Client: The target is a peptidase, or possibly one domain of it: MWLNESENELRRDLQSVASDLRWSAVELLRIAEQLRLAGNDVDAHAALRLCDLFQGDEQRLAGYAEEVKAKAISRKPHDPPENDKPRRTGA

The starting nanobody, numbered sequentially like the target, is: QVQLVETGGGLVQAGGSLRLSCAASGRIFIIVETAWFRQAPGTEREFVALINKNGRALYADSVKGRFVISRDNDKNMAYLQMNSLKSEDTAIYYCGAVVILDDDDDDSDVHYLYWGQGTQVTVSS

In silico complex, binder last:
């Protein structure tokens, strides 16, 4: 059975955030090495711990995306957004 | 402490293949991730590939589809299979590993980064 639009949006959002966490973890690895080379071991260790945490969060979110794809997580259908309505920007 | 040793580098013709290995030794509780970086003369060290403890891999766009990273947790080994090699892949390849040490006095969540000494890969045209 195919996913409804709301479920596809959820799956894609989860995958997108997971991808951001994976690439942020790579950047944290690079930052940690720069901190170590500059003699800042304390911050290097902290950055490496954050790298590990982000990879764990990535795996969790990627797992939820698979559960949506497998229908273990579902979402009620919703009305499509109306393209003609004005959109407001805000904080 | 922890020592990483790369092997498998060498001279290869363009279009050829090499397999790099990274062996980790020491008092290791867990290897959180292993990564390969490379550095060509006159450039900064660049990311190539990473694999975490759950086997999830990530690749730089320049190597995606040509390189495959893998790990063997029982042997504390990581591998980089490099296929369809190009002259621009010529570099010193370094493995790095983020580890939690098997250490009775430190916070068990402290993460350390170790690097190997590097192995030369030269791709001739």
């Amino acid at each position: 059975m195919w996913l409804n639009e709301s479920e596809n949006e959820l799956r894609r959002d989860l995958q997108s955030v997971a991808s951001d966490l994976r690439w942020s973890a790579v950047e944290l690895l690079r930052i940690a090495e720069q901190l170590r080379l500059a003699g800042n071991d304390v911050d290097a260790h902290a950055a490496l711990r954050l790298c590990d945490l982000f990879q764990g969060d990535e795996q969790r979110l990627a797992g939820y995306a698979e559960e949506v794809k497998a229908k273990a997580i579902s979402r009620k259908p919703h009305d499509p957004p109306e393209n003609d309505k004005p959109r407001r920007t805000g904080a | 402490q922890v020592q990483l040793v790369e092997t498998g580098g060498g001279l290869v013709q363009a279009g050829g293949s090499l397999r790099l290995s990274c062996a980790a030794s020491g008092r290791i509780f867990i290897i959180v991730e292993t990564a390969w970086f490379r550095q060509a003369p006159g450039t900064e060290r660049e990311f190539v590939a990473l694999i975490n403890k759950n086997g999830r891999a990530l690749y730089a766009d320049s190597v995606k589809g040509r390189f495959v990273i893998s790990r063997d947790n029982d042997k504390n080994m990581a591998y980089l299979q490099m296929n369809s090699l190009k002259s621009e892949d010529t570099a010193i390849y370094y493995c790095g590993a983020v580890v939690i040490l098997d250490d009775d006095d430190d916070d068990s969540d402290v993460h350390y980064l170790y690097w190997g000494q590097g192995t030369q890969v030269t791709v001739s045209s």

Consultant: Every structure and outcome here is a computed prediction, with nothing measured in an assay.

Client: Do L50E and R56Y together make this a better binder?

Consultant: No, a far worse one is predicted, with no reliable binding pose. In the binder's CDR2, Arg56 forms a salt bridge with target Glu58, while Leu50 grazes target Val26, Leu29 and Gln55. Losing the bridge or putting a charge near hydrophobic residues could each be responsible.

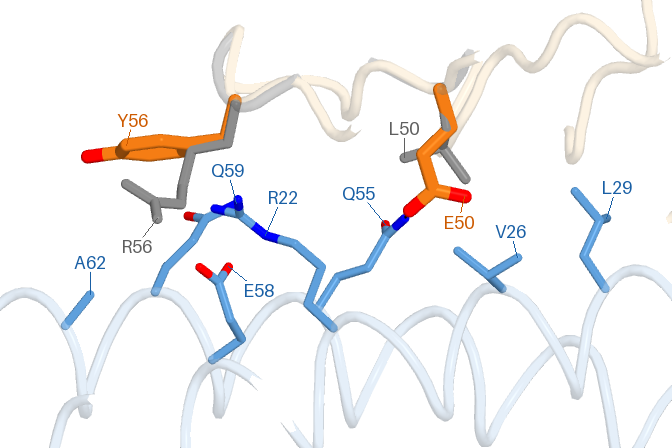
R56Y and L50E near target Arg22, Val26, Gln55 and Glu58, with old side chains gray, new ones orange and target residues blue. Here and below, any dashes link polar atoms that lie close in one sampled model; only those that persist from model to model count as bonds in the text.

Client: Do V110A and L113V confer improved recognition of the target?

Consultant: No, predicted recognition worsens sharply, and the pose becomes uncertain. In CDR3, Val110 rests on target His45, and Leu113 against target Leu29, Glu33 and Leu48. Both replacements are smaller and may fall short of those partners.

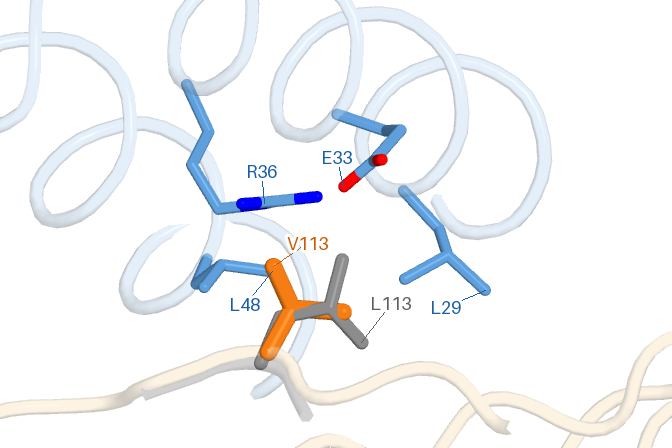
L113V with target Leu29, Glu33, Arg36 and Leu48.

Client: In the model, does H111F tighten or loosen the complex?

Consultant: It tightens the modelled complex, and this mutant becomes the parent. Phenylalanine keeps this CDR3 position's backbone hydrogen bond to target His45 and its packing against Leu48, Arg49 and Asp52. Histidine's hydrogen bond to Asp52 goes, so a larger, nonpolar ring seems worth more here than that bond.

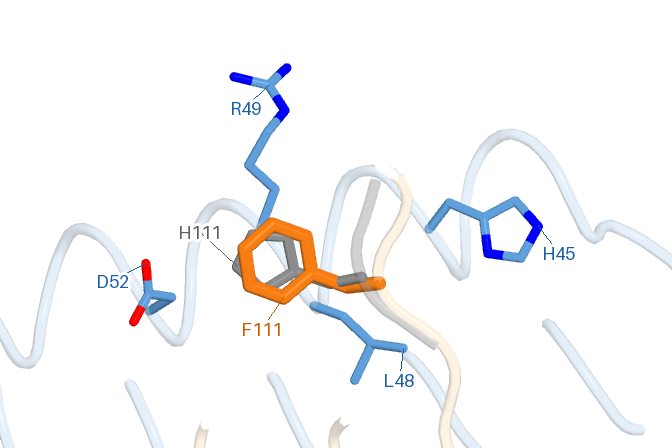
H111F with target His45, Leu48, Arg49 and Asp52.

Client: Is the F111G mutant expected to keep, gain or lose binding?

Consultant: It is likely to lose a great deal, with no dependable pose. Glycine removes the ring lying against target Leu48, Arg49 and Asp52, and its flexibility may also unsettle the loop.

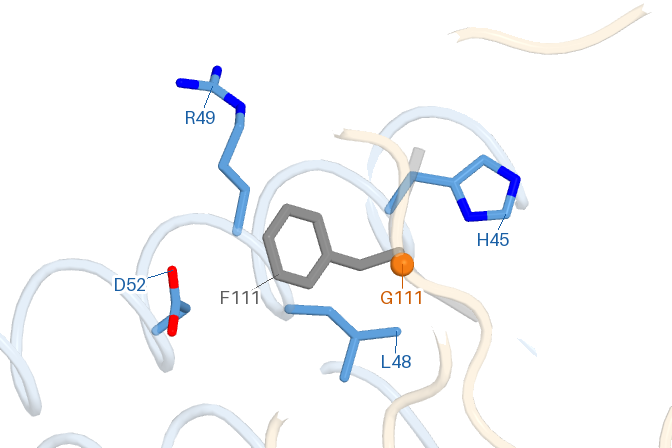
F111G laid onto the parent's pose, with target His45, Leu48, Arg49 and Asp52.

Client: What do L58S and F111D do to binding?

Consultant: They greatly weaken predicted binding, leaving the pose unresolved. Serine shortens the CDR2 side chain that meets target Arg22 and Trp23, while aspartate replaces the binder's ring with a negative charge near target Asp52. Either could explain the loss.

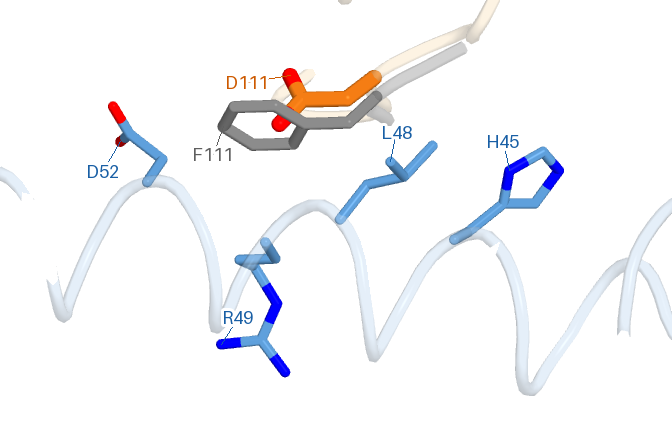
F111D laid onto the parent's pose, with target His45, Leu48, Arg49 and Asp52.

Client: Do V110D and Y112K make a better binder?

Consultant: No, a worse one in the model. Asp110 still meets target His45, but Lys112 gives up tyrosine's contact with it and only brushes target Leu48. The binder's Glu33 also ends up near the like charge of target Asp52. The lost aromatic contact is a plausible cause, though the substitutions are not separated.

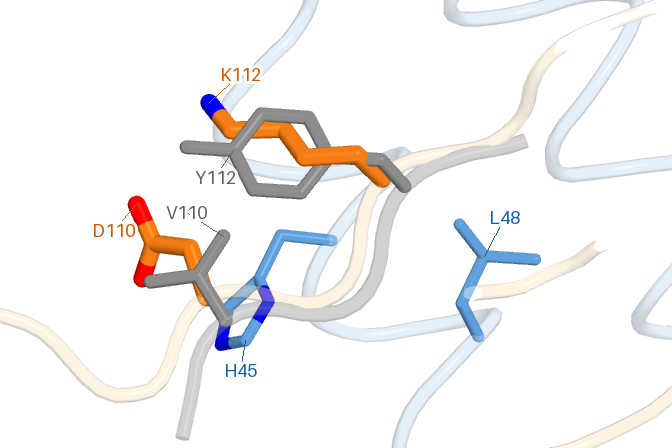
Y112K and V110D with target His45 and Leu48.

Client: Does Y59T improve recognition?

Consultant: No; predicted recognition is about the same, so the parent stays. Either side chain at this CDR2 position only skims target Trp23. The binder's Asn54 loses its packing against target Gln59, at no evident cost.

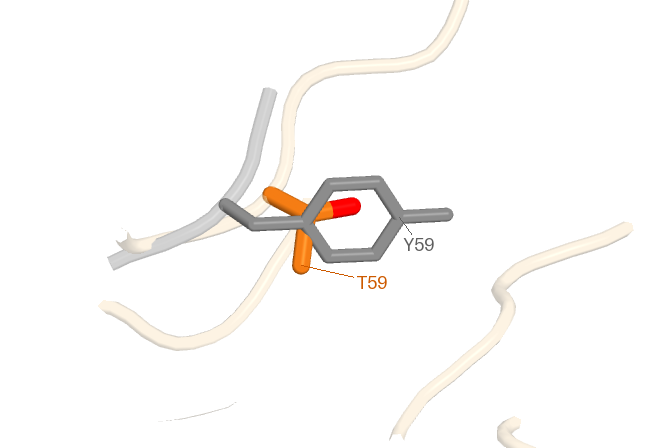
Y59T, with no target residue close enough to be drawn.

Client: Does L50V tighten or loosen the modelled complex?

Consultant: It loosens it. The binder's Leu50 lightly touches target Val26 and Gln55, and valine is just as marginal against Arg22 and Val26. However, binder Lys53 loses its salt bridge to target Asp52, even as Arg56 escapes the like charge of target Arg22. Leucine may help hold CDR2 in position.

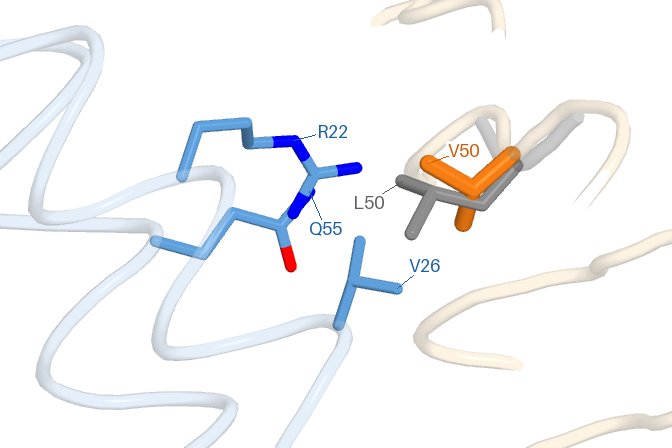
L50V with target Arg22, Val26 and Gln55.

Client: Should the mutant with F111R and L113R keep, gain or lose binding?

Consultant: It is predicted to lose heavily, and no trustworthy pose emerges. Both binder residues normally cover target Leu48. Two long, charged side chains probably suit that hydrophobic surface poorly, despite the target's nearby Glu33 and Asp52.

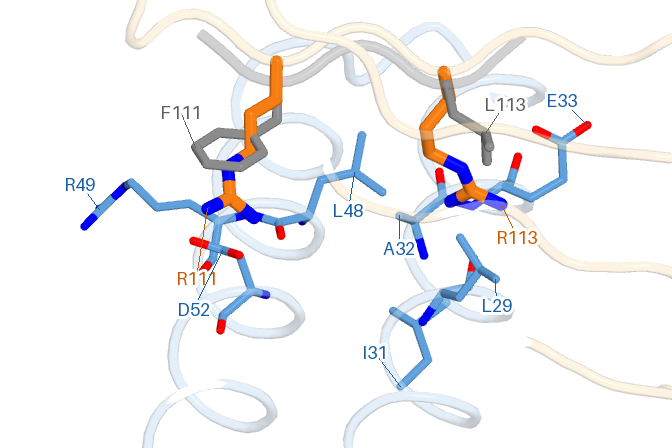
F111R and L113R laid onto the parent's pose, with target Leu29, Glu33, Leu48, Arg49 and Asp52.

Client: What does L113E do to binding?

Consultant: It severely weakens predicted binding, and the model cannot place the nanobody with confidence. Leucine sits against target Leu29, Leu48 and Glu33, so glutamate would presumably bury a charge between two leucines and beside another acid.

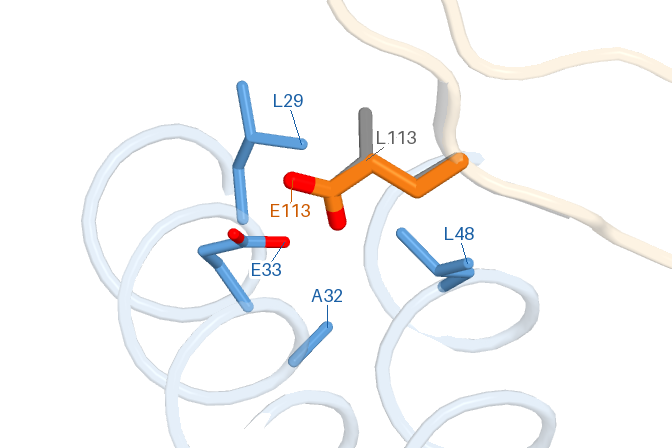
L113E laid onto the parent's pose, with target Leu29, Ala32, Glu33 and Leu48.

Client: Does V98F make a better binder?

Consultant: No, a much worse one by prediction, without a settled pose. Val98 in CDR3 nestles against target Leu48. Phenylalanine is also hydrophobic, so the likely problem is too little room for its ring.

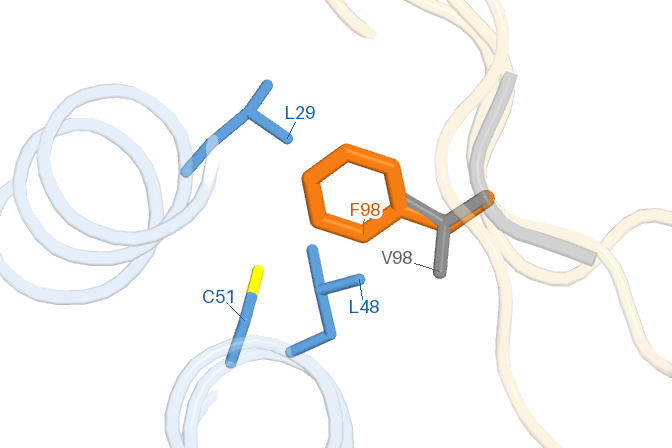
V98F laid onto the parent's pose, with target Leu29, Leu48 and Cys51.

Client: Does E33M confer improved recognition?

Consultant: Yes, predicted recognition improves, making this the new parent. In the binder's CDR1, Glu33 hydrogen-bonds to target Gln55, whereas methionine lies against target Cys51 and Asp52. A flexible, nonpolar chain probably fits better, and it removes a negative charge from the vicinity of Asp52.

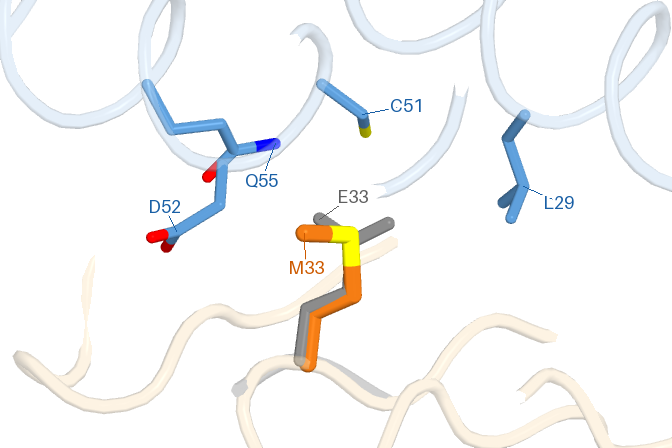
E33M with target Leu29, Cys51, Asp52 and Gln55.

Client: In the model, do V98F and L113I tighten or loosen the complex?

Consultant: They loosen the modelled complex drastically, leaving no convincing pose. Both alter side chains that meet target Leu48. V98F alone was as damaging in the previous parent, so this says little about isoleucine at 113.

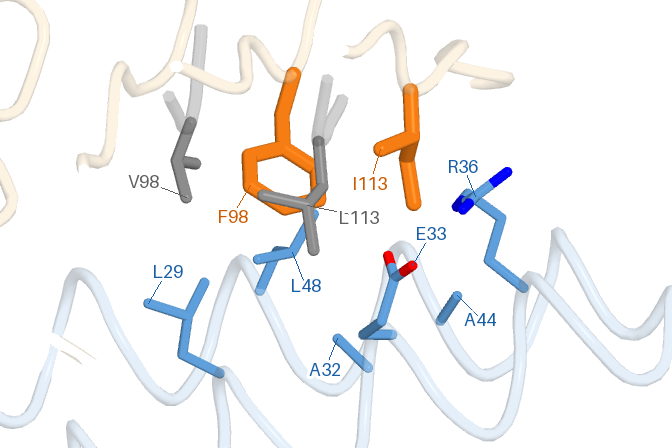
L113I and V98F with target Leu29, Glu33, Ala44 and Leu48.

Client: Is the A57T mutant expected to keep, gain or lose binding?

Consultant: It is likely to keep it, and the parent is unchanged. Neither alanine nor threonine at this CDR2 position contacts the target consistently, which probably explains the tolerance.

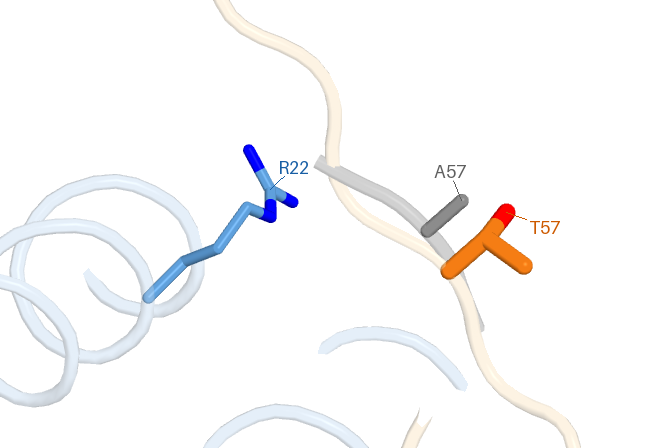
A57T with target Arg22.

Client: What do N54Y and V110E do to binding?

Consultant: They strengthen predicted binding, and both carry forward. In CDR2, Tyr54 trades asparagine's hydrogen bond to target Gln59 for broader packing across Gln55, Gly56 and Gln59, while Glu110 has no lasting contact in place of valine's with target His45. Binder Met33 now reaches target Ala25 and Leu29, and binder Asn52 hydrogen-bonds to target Glu58, although Phe37 and Arg56 each lose a packing contact. Neither substitution can be credited alone.

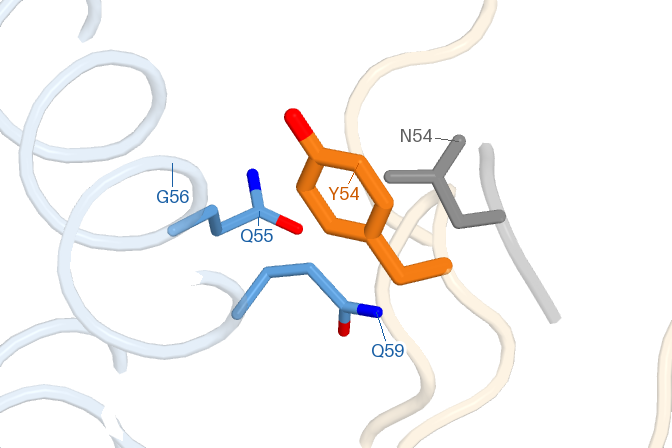
N54Y with target Gln55, Gly56 and Gln59.

Client: Does L58Y make a better binder?

Consultant: No, a worse one is predicted. Tyrosine keeps leucine's contact with target Arg22, leaves Trp23, and gains packing and a hydrogen bond with target Glu58. Binder Phe37 regains target Leu29, but the new contacts of Met33 and Asn52 disappear, which may outweigh the gains.

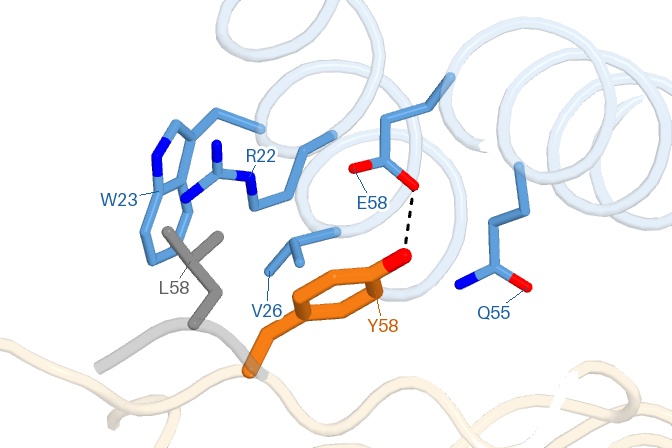
L58Y with target Arg22, Trp23, Val26, Gln55 and Glu58.

Client: Does V32I improve recognition?

Consultant: No; modelled recognition is essentially unaffected, so valine stays. Both residues at this CDR1 position lean on target Asp52 and make a backbone hydrogen bond to target Gln55. The extra carbon finds no new partner.

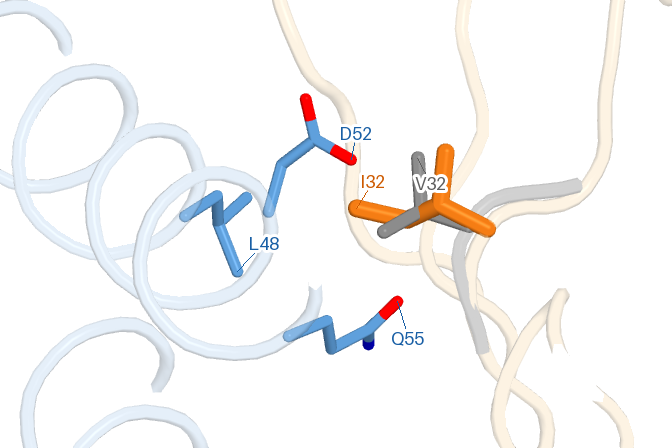
V32I with target Leu48, Asp52 and Gln55.

Client: Do Y54N and L58Y together tighten or loosen the modelled complex?

Consultant: They tighten it, and this mutant becomes the parent. Asn54 recovers its hydrogen bond to target Gln59. Tyr58 lies against target Arg22, Gln55 and Glu58, hydrogen-bonding to the last. Binder Met33 shifts from target Ala25 and Leu29 to Asp52, Phe37 and Arg56 regain packing, and Asn52 loses its bond to Glu58.

Only position 54 distinguishes this from the L58Y mutant, so Tyr58 fares better with asparagine there. Perhaps two tyrosines cannot both sit well on this stretch of target helix.

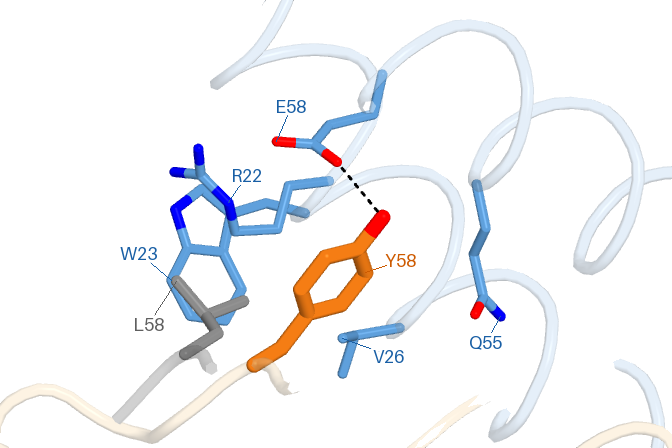
L58Y with target Arg22, Trp23, Val26, Gln55 and Glu58.

Client: Is the Y58G mutant expected to keep, gain or lose binding?

Consultant: It is likely to lose much of it. Glycine scarcely reaches target Arg22, and tyrosine's hydrogen bond and packing with target Glu58 and its contact with Gln55 vanish. This position appears to need a substantial side chain.

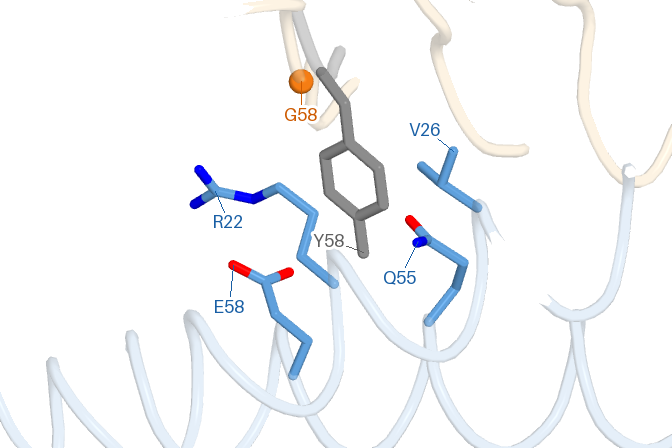
Y58G with target Arg22, Val26, Gln55 and Glu58.

Client: Which design comes out best overall?

Consultant: The one carrying E33M, L58Y, V110E and H111F, with Asn54 restored. It is predicted to bind far better than the starting nanobody, with a confidently modelled interface. Its sequence is: QVQLVETGGGLVQAGGSLRLSCAASGRIFIIVMTAWFRQAPGTEREFVALINKNGRAYYADSVKGRFVISRDNDKNMAYLQMNSLKSEDTAIYYCGAVVILDDDDDDSDEFYLYWGQGTQVTVSS

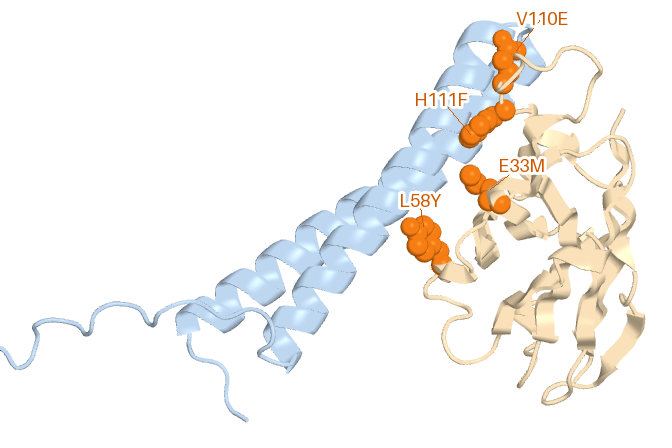
The final complex, with the target pale blue, the binder pale orange and side chains that differ from the start as orange spheres.

Client: What does this target want from a binder?

Consultant: The predictions favor hydrophobic cover of the right size around target Leu29 and Leu48: compact Val98, Leu113 and aromatic Phe111, with Met33 beside target Cys51 and Asp52. The binder's framework contributes too, with Phe37 on target Leu29 and Arg30, Phe47 on Trp23 and Val26, and Trp115 on Glu33. Binder Tyr112 and Glu110 meet target His45, though the glutamate's own value is not isolated.

In CDR2 they favor polar partners: Lys53 for target Asp52, Arg56 and Tyr58 for target Glu58, and Asn54 for target Gln59, with Leu50 in apparent support. Binder positions 32, 57 and 59 tolerate the changes tried. The predictions argue against a bulky ring at 98, charge at 113 and probably 111, glycine at 58 or 111, shortening Leu50, and tyrosines at both 54 and 58.